# Fitting an antibody to a MoaD/ThiS family protein

A leucine near the tail of this bacterial MoaD/ThiS family protein touches both chains of the starting antibody Fv. All structures and binding effects here are predictions from modeling, not measurements.

Target: MKIKVELKGFPIVSDVIGKKSLELDIDGRTLSDVIENLIGLYGTKVKEAFYDEKGRFDPIIQVALNGKTFVSPEEFGRPILQDGDTVAFLLLLAGG

Starting design: VH: QVQLVQSGAEVKKPGSSVKVSCKASGYTSTSDAVHWVRQAPGQGLEWMGWIFLRIGYTQYNEKFKGRVTITADKSTSTAYMELSSLRSEDTAVYYCARSDLYGVYWGQGTTVTVSS VL: DIQMTQSPSSLSASVGDRVTITCKASQNVIYPVAWYQQKPGKAPKSLISSGNRLQSGVPSRFSGSGSGTDFTLTISSLQPEDFATYFCQQNFDGPFTFGQGTKVEIK

The predicted pose of the binder on its target:
């Protein structure tokens, strides 16, 4: 399925990739699948931006689906994505 | 009680530099971002830049044209902002703000006065 | 850079009034803006995070709304402690710019 990824609010990754937005063709329906696809395409600096030394997703990173719903890391393994969905990664000033 | 305690007020001459510190005091979660924001007298808020503490990544407002440097010392829970080549228009209150899972916390502000 | 324009720049209101403050982005921001309150001589205080989430300890009379380019902070029943200057901020694309502020004054 095709997923749009928005990185404007996550300059650590957009700087590594050289793009502020991109479209992925993923084999899966989870946010974990999106993150793993990005890591596979762009390497360990992307992984280090998302995960701490213990392999935990950094809680300062907010993940939003279709500009409406923020998704917690415990939901990243759930098959919630649909074809054409937009996933944004953001480093927000305010947490939630 | 989470508090951000900033270094004291400074009076500087044009062309010099200032380095403001921002220490997390009391207990804190592992906040991973520190932002610096300034406010000139009678003016609004101006974002200067930030540091992502875990990996040391920094981003700056290009308005400052490389005059700003943001650093951090994780062992002391302290972030620093250095502004070089000071001008009279850099007279402002400088705030640090730290974000985590529970919200944004602001330091008390540091007044920097640039005068001949 | 995304410019944030607040309106009005100031307003006068009485205790109990419903107050709305608008914030307009110069381009589409995918996520709701953050809102801050500042009293004279004090540091800003966070009210509403990006995503229209009320920060812990902030009274429920404060709410954020809007999407795209147009965002609103609403105070449903103004209280004496609410007379302050309010700022919006976009967190979508750096530099993470603030609106110029809206001063809410006692009538």
């Amino acid at each position: 399925m095709k997923i749009k990824v928005e990185l404007k609010g996550f300059p650590i990754v957009s700087d590594v990739i050289g793009k502020k937005s991109l479209e992925l063709d993923i084999d899966g329906r989870t946010l974990s699948d999106v993150i793993e696809n990005l890591i596979g395409l762009y390497g360990t600096k992307v992984k280090e931006a998302f995960y701490d030394e213990k392999g935990r997703f950094d809680p300062i990173i907010q993940v939003a689906l279709n500009g409406k719903t923020f998704v917690s890391p415990e939901e990243f393994g759930r098959p919630i994505l649909q074809d054409g969905d937009t996933v944004a990664f953001l480093l927000l000033l305010a947490g939630g | 009680q989470v508090q951000l305690v900033q270094s004291g007020a400074e009076v500087k001459k044009p062309g010099s530099s200032v380095k403001v510190s921002c220490k997390a005091s009391g207990y804190t979660s592992t906040s991973d971002a520190v932002h610096w924001v300034r406010q000139a007298p009678g003016q609004g808020l101006e974002w200067m830049g930030w540091i992502f503490l875990r990996i040391g990544y920094t981003q700056y407002n290009e308005k400052f044209k490389g005059r700003v440097t943001i650093t951090a010392d994780k062992s002391t829970s302290t972030a620093y902002m250095e502004l070089s080549s000071l001008r009279s228009e850099d007279t402002a209150v400088y705030y640090c703000a730290r974000s985590d899972l529970y919200g944004v916390y602001w330091g008390q502000g540091t007044t920097v006065t640039v005068s001949s | 850079d995304i410019q944030m324009t607040q309106s009005p720049s100031s307003l006068s209101a009485s205790v109990g009034d419903r107050v709305t403050i608008t914030c307009k982005a110069s381009q589409n921001v995918i996520y709701p803006v953050a809102w801050y309150q500042q009293k004279p001589g004090k540091a800003p205080k966070s009210l509403i995070s990006s995503g229209n989430r009320l920060q812990s300890g902030v009274p429920s009379r404060f709410s954020g709304s809007g999407s795209g380019t147009d965002f609103t902070l609403t105070i449903s029943s103004l209280q004496p402690e609410d007379f302050a200057t309010y700022f919006c901020q976009q967190n979508f694309d750096g530099p993470f710019t603030f609106g110029q502020g809206t001063k809410v004054e006692i009538k």

That leucine is Leu93. Target residues have no prefix, while H: and L: mark the antibody's heavy and light chains, each numbered sequentially. Every candidate is built on and compared with the working design, the best so far.

## Candidate 1

H:Arg54 salt-bridges Asp58 and hydrogen-bonds to the backbone of Glu48, Ala49 and Tyr51. L:Phe92 contacts Glu6, Lys8 and Gly9. What follows from changing H:arginine 54 to tyrosine and L:phenylalanine 92 to arginine?

Prediction: Binding is predicted to weaken sharply. No reliable pose emerges. Losing arginine's polar network is a plausible cause, though either change could contribute.

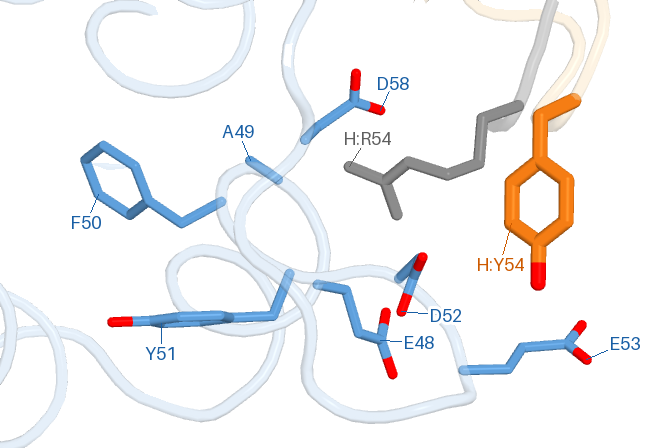
H:arginine 54 to tyrosine, overlaid on the earlier pose near Glu48 and Asp58, with the old side chain gray, the new orange and target residues blue. Here and below, any dashes link polar atoms that lie close in one sampled model; the description keeps to bonds found in a majority of the models.

## Candidate 2

H:His35 rests against Leu93, and H:Leu101 against Pro59. What about H:histidine 35 to tryptophan with H:leucine 101 to aspartate?

Prediction: Predicted affinity holds about level, and the working design stays. The tryptophan only grazes Leu93, while the aspartate keeps Pro59. New contact between L:Phe96 and Leu93 may compensate.

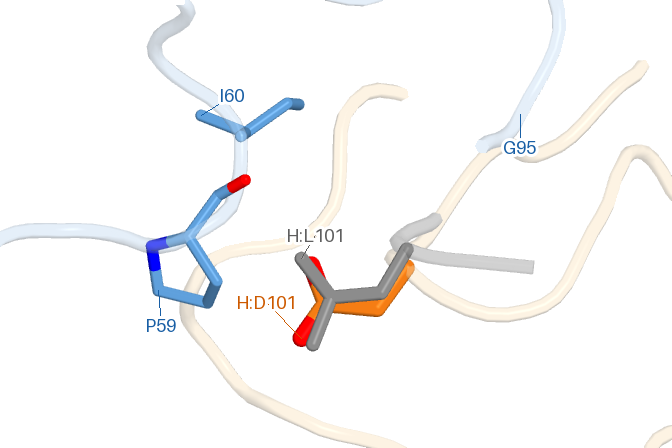
H:leucine 101 to aspartate, near Pro59.

## Candidate 3

H:Asp100 brushes Gly95, while L:Asp93 touches Lys8 and salt-bridges Lys20. How do H:aspartate 100 to lysine and L:aspartate 93 to arginine fare?

Prediction: The pair is predicted to diminish binding and is dropped. H:Lys100 hardly meets the tail. L:Arg93 loses the salt bridge and puts positive charge beside Lys8, a likely penalty.

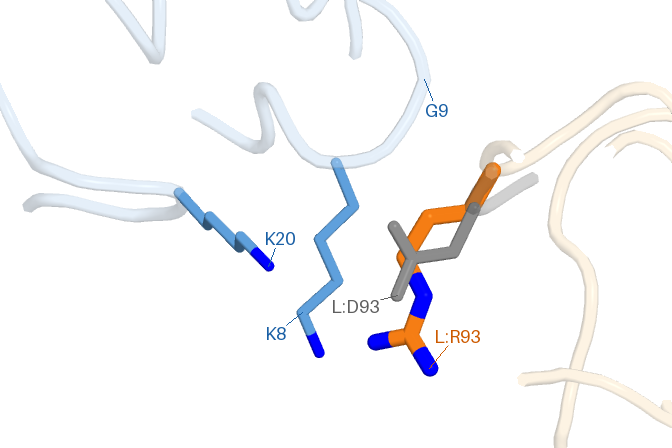
L:aspartate 93 to arginine, near Lys8 and Lys20.

## Candidate 4

H:Arg54 pairs with Asp58, and L:Asp93 with Lys20. What happens with H:arginine 54 to phenylalanine and L:aspartate 93 to valine?

Prediction: Predicted affinity falls steeply. The model finds no dependable pose, perhaps because neither hydrophobic replacement can form a salt bridge or side-chain hydrogen bond.

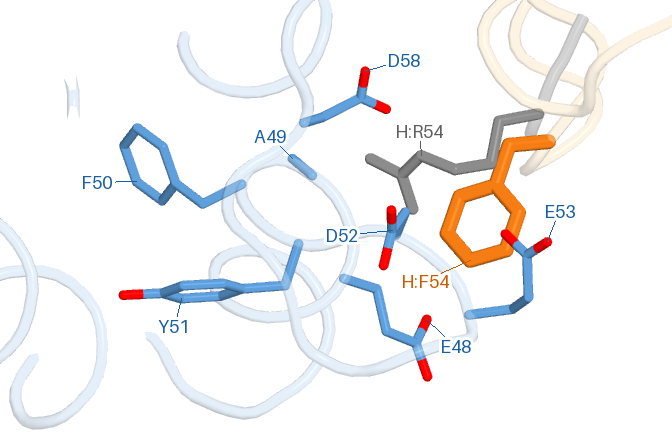
H:arginine 54 to phenylalanine, near Glu48 and Asp58.

## Candidate 5

H:Ile55 contacts Ile12, H:Asp100 skims Gly95, and L:Asp93 pairs with Lys20. What comes of H:isoleucine 55 to tyrosine, H:aspartate 100 to alanine and L:aspartate 93 to asparagine?

Prediction: This candidate is predicted to bind far more weakly and is discarded. Its placement is uncertain, so crowding near Ile12 and the lost charge opposite Lys20 are only possible explanations.

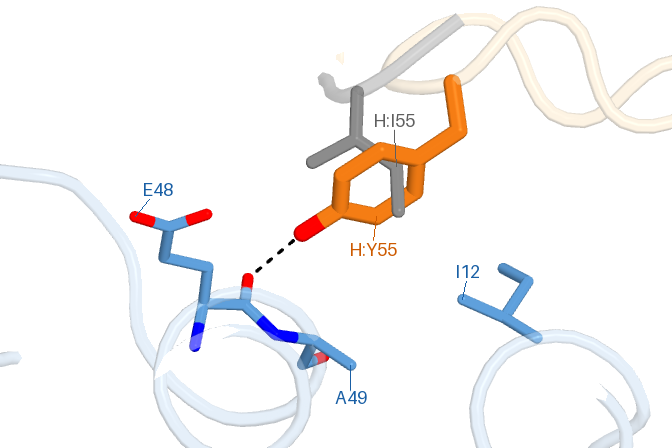
H:isoleucine 55 to tyrosine, near Ile12.

## Candidate 6

H:Leu101 touches Pro59. L:Phe92 lies against Glu6 and Lys8, its backbone bonded to Gly9. What do H:leucine 101 to phenylalanine and L:phenylalanine 92 to leucine do?

Prediction: Together they are predicted to boost binding, and both enter the working design. H:Phe101 keeps Pro59, while L:Leu92 retains only the Gly9 bond. New hydrogen bonds from L:Ser49 to Gly96 and L:Ser50 to Gly95 suggest a better-seated tail.

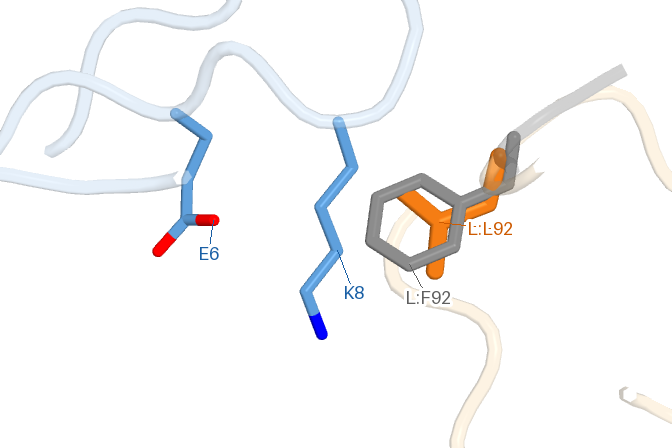
L:phenylalanine 92 to leucine, near Glu6 and Lys8.

## Candidate 7

H:Ser99 hydrogen-bonds to the Leu93 backbone, and L:Asn91 now touches Leu92. How does binding respond to H:serine 99 to threonine and L:asparagine 91 to threonine?

Prediction: Predicted affinity rises, and both changes carry forward. H:Thr99 keeps the bond, and both threonines nestle against Leu93. Threonine offers a methyl group alongside its hydroxyl, which probably suits a leucine with accessible backbone.

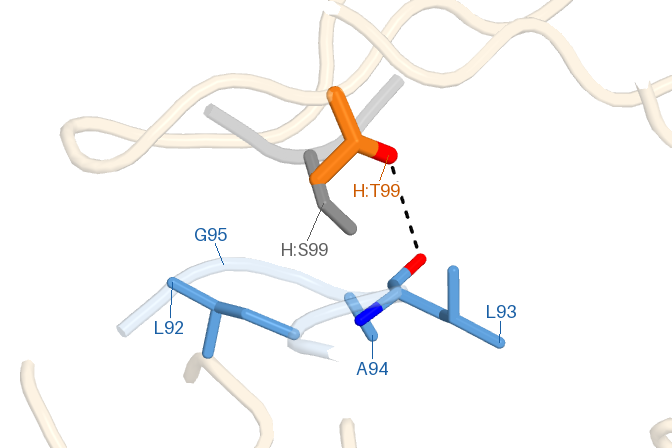
H:serine 99 to threonine, near Leu93.

## Candidate 8

H:Tyr57 covers Pro11 and Ile12 and hydrogen-bonds to Asp15. Framework residue L:Ser49 meets Gly95 and Gly96. What is the effect of H:tyrosine 57 to isoleucine with L:serine 49 to tyrosine?

Prediction: The candidate is predicted to bind more weakly and is set aside. H:Ile57 keeps only Ile12, and L:Tyr49 makes no lasting contact. Each gives up a hydrogen bond, so either could be responsible.

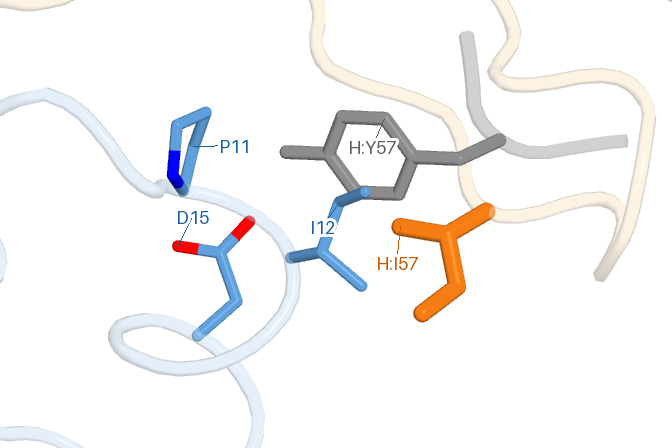
H:tyrosine 57 to isoleucine, near Pro11, Ile12 and Asp15.

## Candidate 9

H:Asp32 grazes Ile60, and L:Arg53 rests on Gly96. Where do H:aspartate 32 to serine and L:arginine 53 to lysine lead?

Prediction: Predicted affinity is essentially unchanged, so neither is adopted. The serine remains peripheral. The lysine gains a hydrogen bond to Gly96, possibly offset by L:Ser50 losing its bonds to the tail.

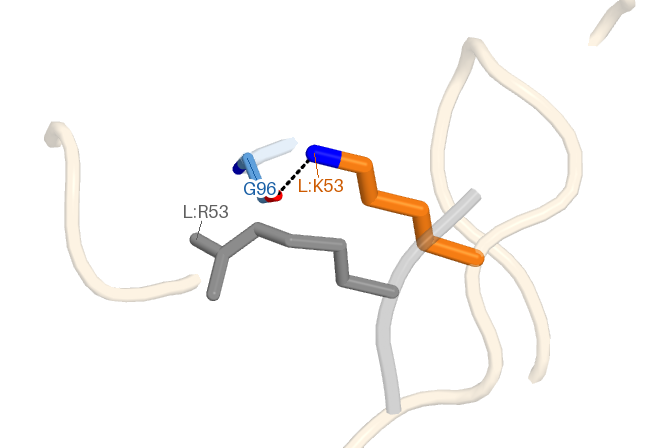
L:arginine 53 to lysine, near Gly96.

## Candidate 10

H:Phe101 now touches Leu92 and bonds through its backbone to Gly96. L:Phe96 contacts Leu93. What results from H:phenylalanine 101 to tyrosine and L:phenylalanine 96 to tyrosine?

Prediction: This version is predicted to bind more tightly and becomes the working design. Both rings keep the same partners, so the contacts leave the gain unexplained.

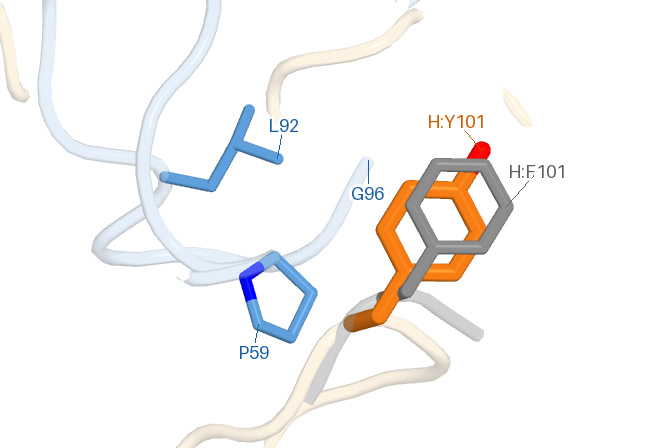
H:phenylalanine 101 to tyrosine, near Leu92 and Gly96.

## Candidate 11

H:Trp50 spans Leu91 and Leu93, while L:Gln89 skims Ala94. How do H:tryptophan 50 to leucine and L:glutamine 89 to tyrosine play out?

Prediction: Predicted affinity falls, and the pair is dropped. The tyrosine settles against Ala94, but H:Leu50 reaches only Leu93. Covering both target leucines may take a broad ring.

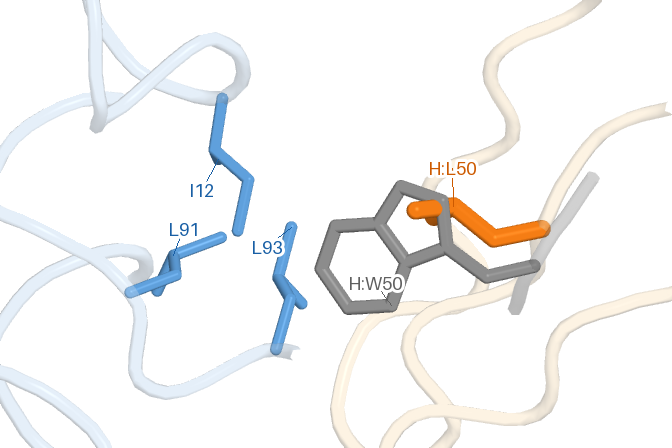
H:tryptophan 50 to leucine, near Leu91 and Leu93.

## Candidate 12

H:Tyr57 contacts Pro11, Ile12 and Asp15, L:Tyr31 lies on Phe70 and Leu90, and L:Ala34 brushes Ala94. What about H:tyrosine 57 to leucine, L:tyrosine 31 to arginine and L:alanine 34 to valine?

Prediction: The trio is predicted to diminish binding greatly and is not kept. The valine meets Ala94, but H:Leu57 retains only Ile12 and L:Arg31 only Phe70. Reduced coverage of both patches probably outweighs the added contact.

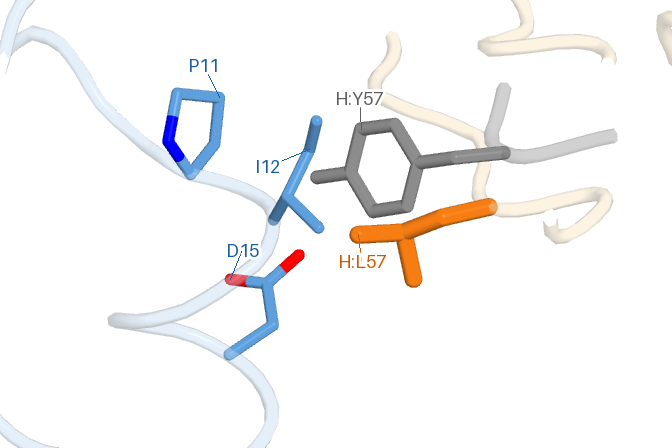
H:tyrosine 57 to leucine, near Pro11, Ile12 and Asp15.

## Candidate 13

H:Asp32 has no stable contact, H:Tyr101 meets Leu92 and Gly96, and H:Val104 touches Ala94. What follows from H:aspartate 32 to serine, H:tyrosine 101 to phenylalanine and H:valine 104 to alanine?

Prediction: Predicted affinity rises, and all three join the working design. H:Ser32 grazes Ile60, H:Phe101 shifts to Pro59, and H:Ala104 eases off Ala94. The smaller alanine may let the tail resettle, since H:Thr99 now touches Gly95 and H:Asp100 bonds backbone to backbone with Gly96.

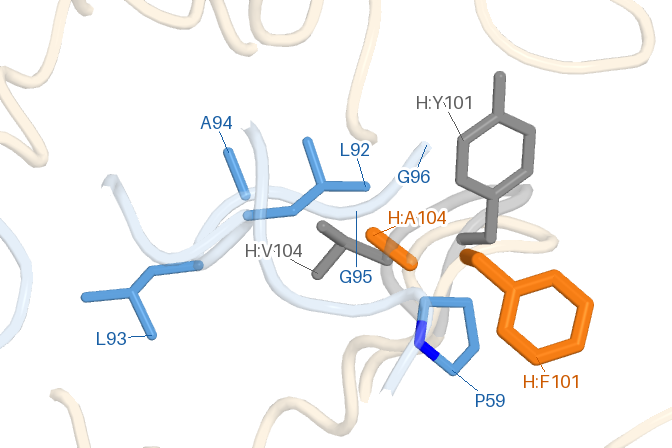
H:tyrosine 101 to phenylalanine and H:valine 104 to alanine, near Pro59 and Ala94.

## Candidate 14

H:Arg54 holds its polar network and touches Asp52, H:Ala104 skims Ala94, and L:Tyr31 contacts Gln62, Phe70 and Leu90. How do H:arginine 54 to lysine, H:alanine 104 to valine and L:tyrosine 31 to phenylalanine fare?

Prediction: Binding is predicted to be much weaker, so the working design stands. Lysine keeps the hydrogen bonds and salt bridge but loses Asp52, and L:Phe31 loses Gln62. Valine presses on Ala94 again, and the newly gained tail contacts vanish. Arginine's shape may matter beyond its charge, though no change is isolated.

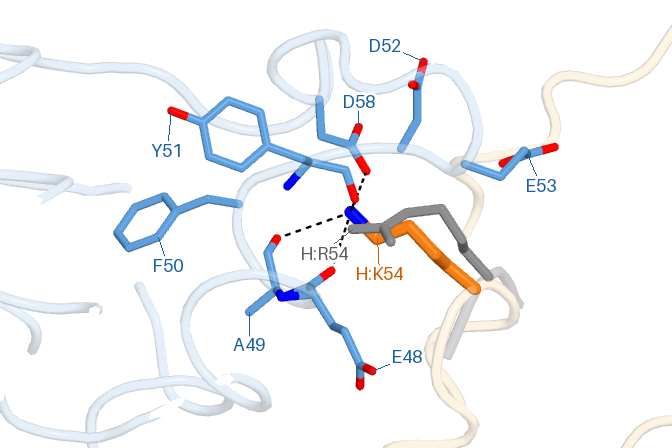
H:arginine 54 to lysine, near Asp52 and Asp58.

## Candidate 15

H:Tyr57 lies over Pro11 and Ile12 while bonding to Asp15, and L:Tyr96 touches Leu93. What happens with H:tyrosine 57 to leucine and L:tyrosine 96 to phenylalanine?

Prediction: Predicted affinity falls sharply, and neither change is kept. L:Phe96 still meets Leu93. H:Leu57 keeps Pro11 and Ile12 but loses Asp15. Every replacement tried here forfeits that hydrogen bond, making it a likely contributor.

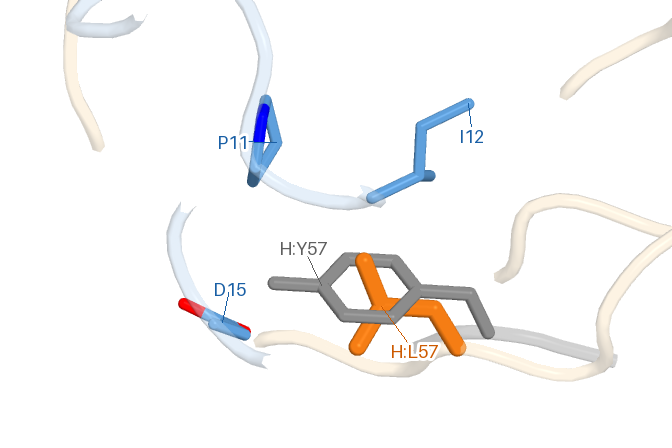
H:tyrosine 57 to leucine, near Pro11, Ile12 and Asp15.

## The resulting design

Candidate 13 is the best overall, with a confidently modeled interface and far tighter predicted binding than the start. Its changes leave H:Ser32, H:Thr99, H:Phe101, H:Ala104, L:Thr91, L:Leu92 and L:Tyr96.

Final design: VH: QVQLVQSGAEVKKPGSSVKVSCKASGYTSTSSAVHWVRQAPGQGLEWMGWIFLRIGYTQYNEKFKGRVTITADKSTSTAYMELSSLRSEDTAVYYCARTDFYGAYWGQGTTVTVSS VL: DIQMTQSPSSLSASVGDRVTITCKASQNVIYPVAWYQQKPGKAPKSLISSGNRLQSGVPSRFSGSGSGTDFTLTISSLQPEDFATYFCQQTLDGPYTFGQGTKVEIK

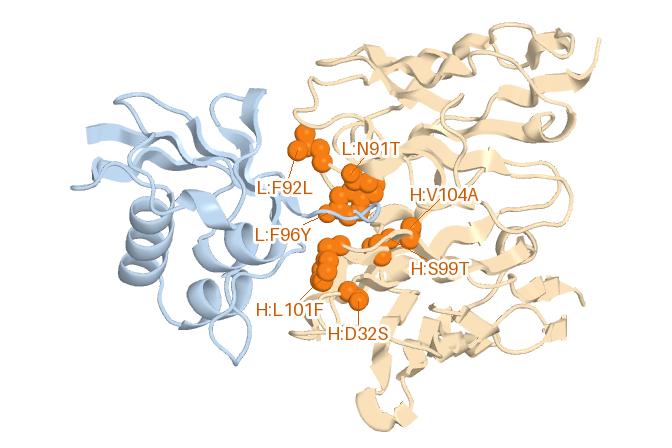
The final complex, target pale blue and antibody pale orange, with changed side chains as orange spheres.

## What this target wants

Because changes come in groups, preferences at single positions are inferences. The predictions favor surrounding Leu93 with threonines at H:99 and L:91 and rings at H:50 and L:96. They also favor small residues at H:104 and L:49, where the tail runs past, and an aromatic at H:101.

Around that core, the models prefer H:Arg54 for Asp58 and the nearby backbone, L:Asp93 facing Lys8 and Lys20, H:Tyr57 reaching Asp15, and L:Tyr31 covering Gln62, Phe70 and Leu90. They argue against removing either salt bridge, placing positive charge beside Lys8, shrinking H:Trp50, or trading H:Tyr57 for an aliphatic side chain.